The binder covers a patch of strands, loops and a short helical stretch on Protein yippee-like from flowering plants (Mesangiospermae). This surface mixes aromatic and other nonpolar side chains with charged and polar ones.

Target sequence: MEEVNGLRLYCCSNCRNHVALHDDVISKAFQGKSGRAFLFGHALNVSVGSKEDRELMTGLHTVADVYCSDCKQVLGWKYERAYEESQKYKEGKFVLEKAKIVRENCY

Starting design, an 85-residue minibinder: GEEDDEDIEINESPEELIKMAENFKEESEERYNYLMKIIRKYRRRKLRRAGKAGVKLEIEPMPFEEAVETAIKLLREEIEAEKAQ

Predicted starting complex, target first:
């Protein structure tokens, strides 16, 4: 089998801007009311919005919405800070909604 | 006026719920939804004990295993809070 490009990408579902690498997926196991979400260690070509403290189901967090830099679609959010020790693994990471991203075929 | 999360009906005691959650060997949508119901109820109760009853509780996605762990943690805190009364 031949890997032509070596990079596997996720794109913004609206404009196809490249917003994440497949290799940066930490977990695909997140699920919620609006469907599934993927936790990424890094995101590309995104804008991070204002930091806000929110009481989440797992505890207090500081989060910021994450937007596609090209079309401004909200893709998910970034965990800026987690105040519960069990949640600290999320700090600095991006949760992007599966419905807002599509896999690019990078052969 | 706003509806209180205390209206969420869960018939089992916190102790029974911990034992049930610890025995979830395989995930399912039904089990995930039940865990989220537990978490919403007892997270709200924790906020109420902290004087934050009016603060909006935000729903977030989480892995099944984290839902189990979070539910158990909140239930244990509820049991300890009841002992302190």

The binder's second helix lies against target Q31, E55 and M57. The loop after it pairs with the target backbone at E55 and M57 and continues toward target F30, while the third helix reaches target E84, Q87 and Y89. All structures and binding outcomes here are predictions, with no experiment behind them. Each round makes one mutation in the binder and compares the result with the template, the best design so far.

Q: What does I39→V do in the second helix?

A: The predicted effect is neutral, and the template stays. Valine is one carbon smaller but still rests against target M57. Elsewhere, binder K46 loses its salt bridge to target E84 at no apparent cost.

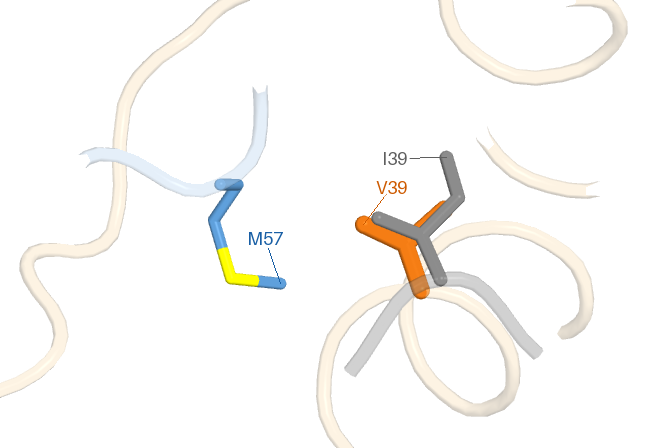
I39→V beside target M57, with the old side chain in gray, the new one in orange and target residues in blue. Here and below, any dashes link polar atoms that lie close in one sampled model; the description keeps to bonds found in a majority of the models.

Q: One turn along that helix, how does R43→H fare?

A: It is computed to be favorable and enters the template. Arginine forms a salt bridge with target E55, hydrogen-bonds to the L56 backbone and touches G59. Histidine instead lies against target E55 and hydrogen-bonds to both it and the M57 backbone. Binder E60 and M62 also gain contacts with target M57, suggesting that the shorter side chain lets helix and loop settle around that residue.

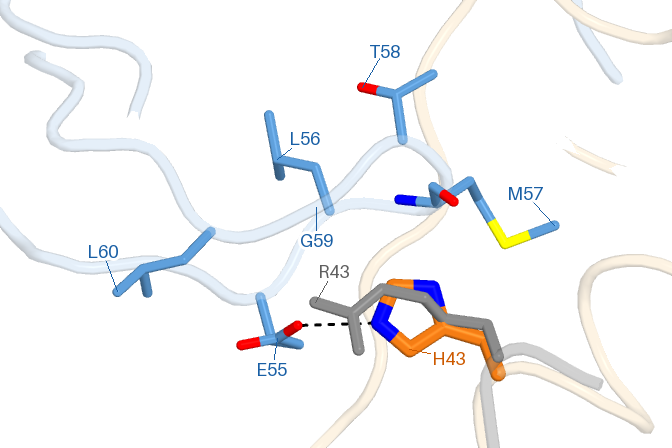
R43→H with target E55, L56, M57 and G59.

Q: What follows when Y32→F removes a hydroxyl from the same helix?

A: The variant is a better predicted binder and becomes the template. The ring still meets target Q31, although the hydrogen bond to its backbone disappears, as does binder V55's contact with target E55. These losses do not explain the gain. Possibly the hydroxyl's bond does not repay the cost of shedding water.

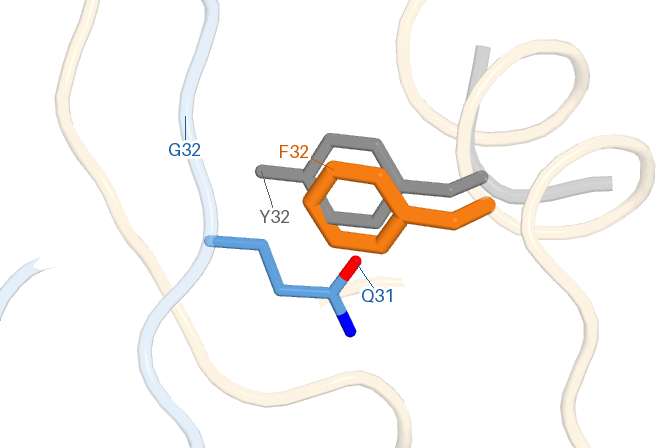
Y32→F next to target Q31 and G32.

Q: Does E82→R, a charge reversal in the third helix, matter?

A: Predicted binding is essentially unchanged, so the template keeps E82. Neither side chain makes lasting contact with the target.

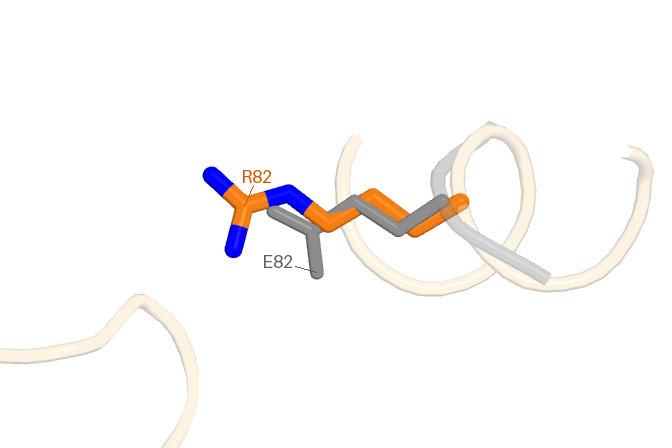
E82→R, with no target residue near enough to show.

Q: What happens with E60→I in the binder's loop?

A: It is expected to hurt. Glutamate hydrogen-bonds to the target's M57 and T58 backbone and its T58 and Y79 side chains, and pairs with the charge of target K90. Isoleucine retains only nonpolar contact with target L56 and W77. Loss of the polar network is the likely cause.

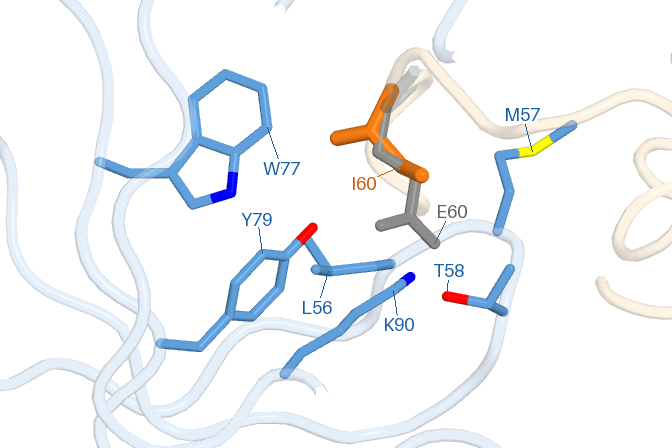
E60→I among target L56, T58, W77, Y79 and K90.

Q: How does an aromatic ring, E60→F, do at that position?

A: The predicted effect is strongly negative. Phenylalanine touches target L56, V63 and W77 but makes none of glutamate's polar bonds. New contacts elsewhere, including a salt bridge from binder E58 to target R54, evidently fail to compensate.

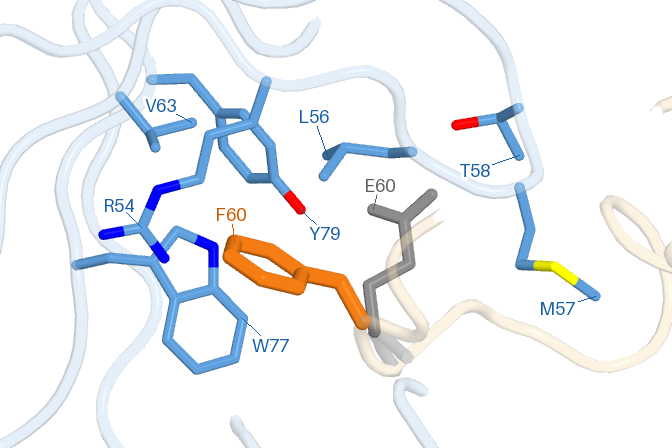
E60→F with target R54, L56, V63 and W77.

Q: What about E58→Y, two residues earlier?

A: It is predicted to be tolerated, with no gain, and is not kept. The backbone hydrogen bonds to target E55 and M57 persist, and tyrosine contacts target L56 as well as R54. Binder E60 loses its links to target Y79 and K90, so gains and losses may cancel.

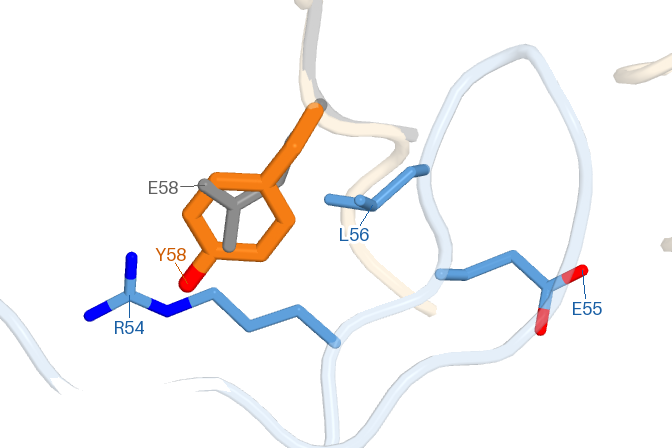
E58→Y alongside target R54, E55 and L56.

Q: How does the design respond to P63→V, late in the loop?

A: It becomes a poorer predicted binder. Valine keeps proline's contact with target F30 and adds A29, but its neighbors shift. Binder P61, M62 and E66 lose their packing against target Q31, M57 and Y89, respectively, though E66 picks up target T58. Proline's rigid ring may hold this stretch in position.

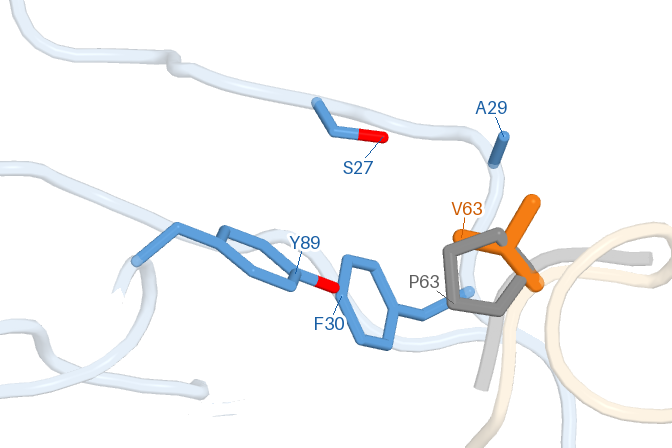
P63→V near target A29, F30 and Y89.

Q: What does E60→Q, an amide in place of the acid, bring?

A: This round is computed to be unfavorable. Glutamine still touches target L56 and T58 and hydrogen-bonds to the latter, but the bonds to the target backbone, Y79 and K90 are gone. Since the size hardly changes, the carboxylate itself appears to matter.

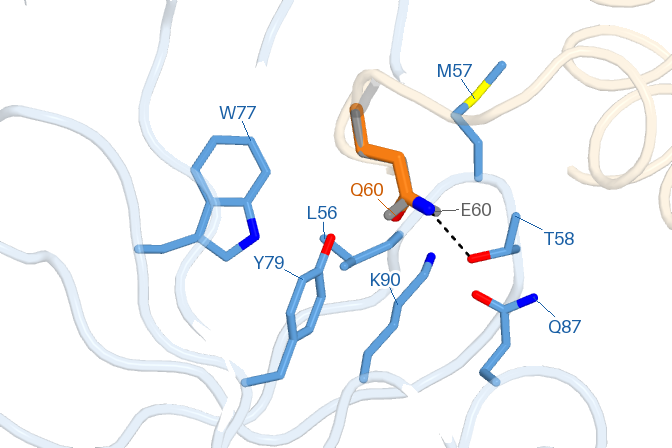
E60→Q amid target L56, T58, Y79 and K90.

Q: And E58→D, which keeps the charge on a shorter side chain?

A: It is predicted to be very damaging. The backbone pairing with target E55 and M57 survives, but contact with target R54 is lost, along with binder E60's bond to target Y79. Glutamate and tyrosine both reach R54, so reach may count for more than charge. Aspartate also tends to suit strand-like backbones poorly.

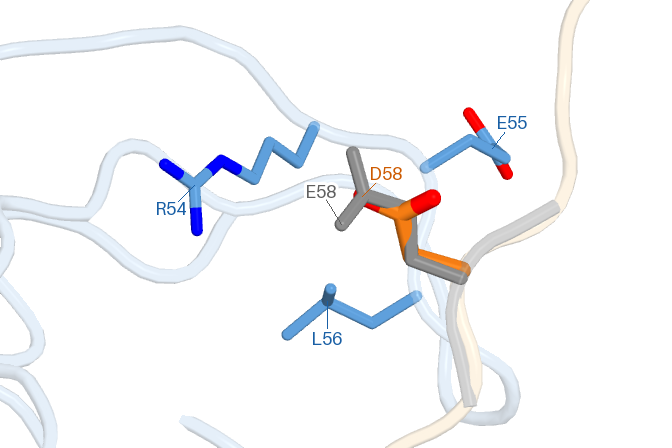
E58→D beside target R54, E55 and L56.

Q: What is the effect of P63→D?

A: It is expected to hurt badly. Proline sits against target F30, whereas the aspartate variant cannot be placed reliably on the target, so its contacts are unknown. A charge beside that aromatic ring, together with a looser backbone, is a plausible reason.

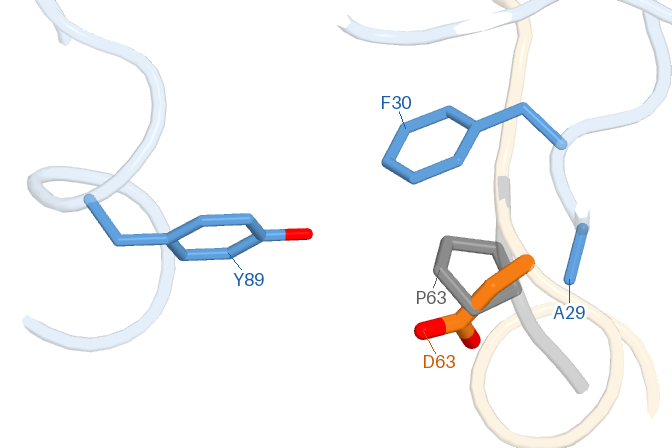
P63→D with target A29, F30 and Y89.

Q: Back in the second helix, how does L47→D turn out?

A: The result is a much poorer predicted binder. Leucine leans on target E55, while aspartate finds no stable partner and is probably repelled by that acid. Binder H43 also loses its hydrogen bond to the target M57 backbone, and binder E60 its packing against M57.

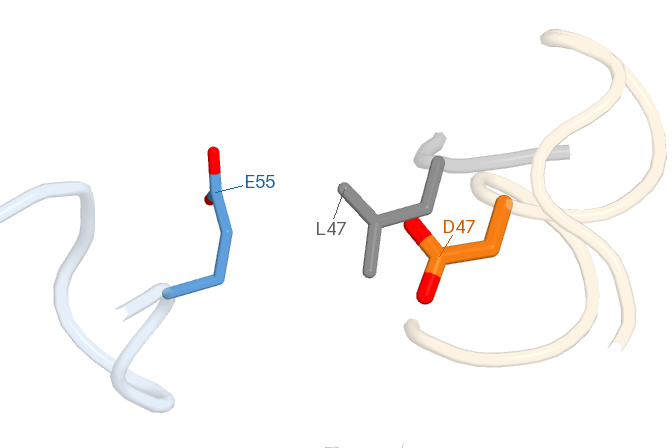
L47→D and target E55.

Q: What does P61→T do within the loop?

A: It is computed to be highly unfavorable. Threonine keeps proline's contacts with target F30, Q31 and A37 and even adds G32. However, binder E60 parts from target W77, and binder M62 from target M57. Proline's contribution is probably the shape it gives the loop as much as what it touches.

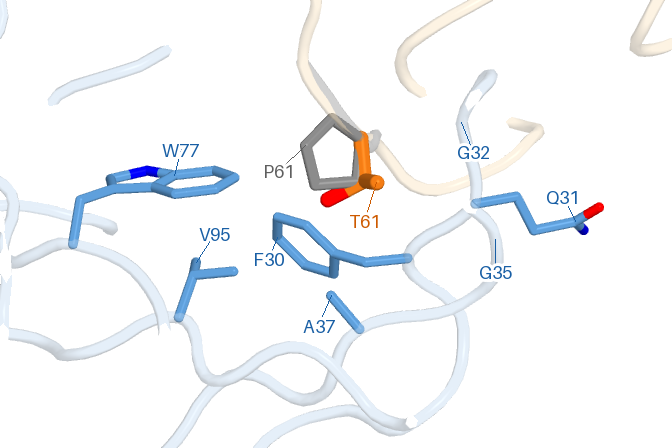
P61→T among target F30, Q31, G32, A37 and W77.

Q: Does trimming a loop side chain with I59→V change anything?

A: The computed outcome is about the same, and the template stands. Isoleucine rests on target K33, while valine only grazes target K33, M57 and W77. Bulk here seems to contribute little.

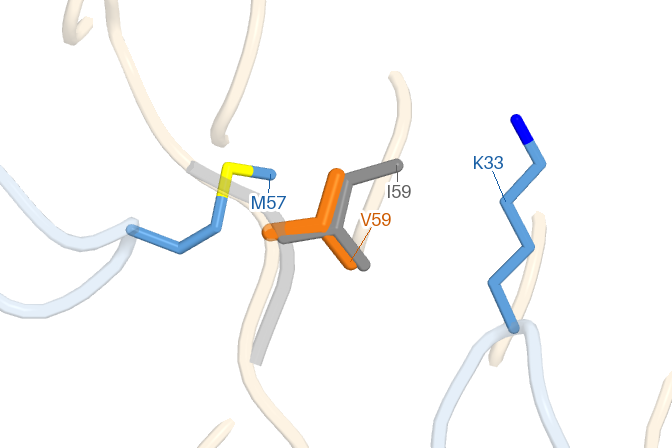
I59→V near target K33 and M57.

Q: How does H43→I compare with the template's histidine?

A: The predicted effect is negative and large. Isoleucine stays against target M57 but gives up the bond to its backbone and all contact with target E55. Both arginine and histidine offer hydrogen bonds here, which suggests that the site needs a polar donor.

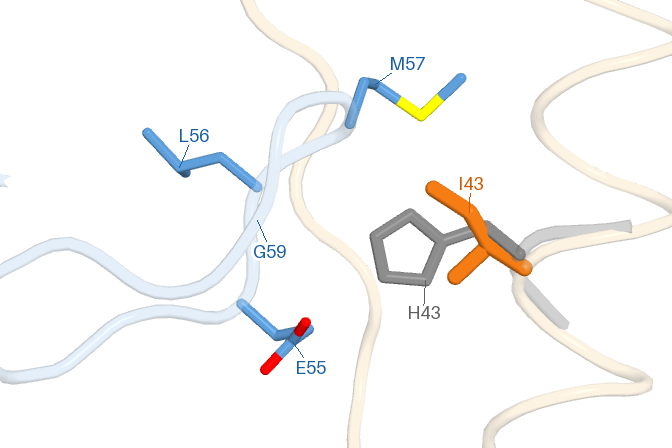
H43→I with target E55, L56, M57 and G59.

Q: What comes of E60→L?

A: Leucine is predicted to be damaging. Like isoleucine, it touches target L56 and W77 without replacing any polar bond, and binder H43 also loses its packing against target E55. A different nonpolar shape apparently cannot stand in for the carboxylate.

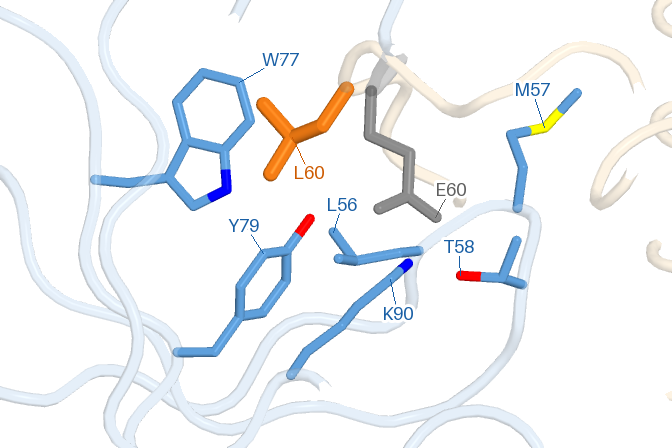
E60→L among target L56, T58, W77, Y79 and K90.

Q: How does I59→P fare in the loop?

A: It is predicted to be advantageous and is carried forward. Proline touches target K33 just as isoleucine does, and binder K46 gains a salt bridge to target E84. The local contacts do not explain the gain, but proline may steady the loop in its bound shape, which valine would not do.

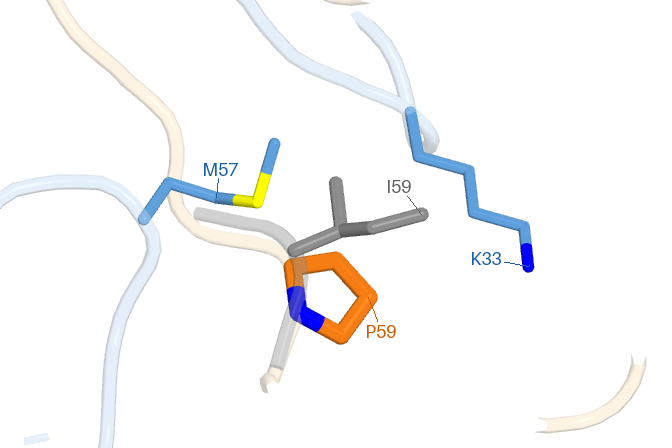
I59→P beside target K33 and M57.

The best design of the series carries Y32→F + R43→H + I59→P. It is a far better predicted binder than the start, and its interface is modelled with confidence.

Final sequence: GEEDDEDIEINESPEELIKMAENFKEESEERFNYLMKIIRKYHRRKLRRAGKAGVKLEPEPMPFEEAVETAIKLLREEIEAEKAQ

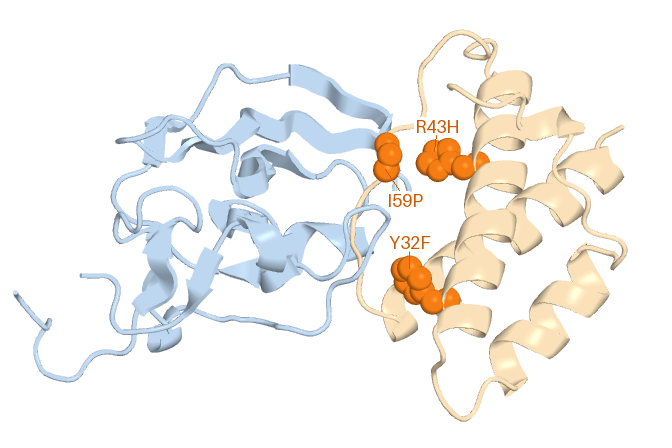
The final complex, with the target in pale blue, the binder in pale orange and the side chains of Y32→F + R43→H + I59→P as orange spheres.

The predictions favor a binder whose loop, from position 58 to 63, pairs with the target backbone at E55, M57 and Q31. Binder position 60 calls for glutamate, which bonds to the target's M57 backbone, T58, Y79 and K90. Prolines are preferred at binder 59, 61 and 63, probably for rigidity, with the last two also covering target F30. Binder 58 accepts glutamate or tyrosine, both long enough to reach target R54.

In the binder's second helix, the predictions favor histidine at 43 to hydrogen-bond with target E55 and M57, leucine at 47 against target E55, and phenylalanine over tyrosine at 32 against target Q31. Valine at binder 39 and arginine at 82 make little predicted difference. The binder changes they weigh against are nonpolar residues at 43 or 60, glutamine at 60, replacing the prolines at 61 or 63, and aspartate at 47, 58 or 63.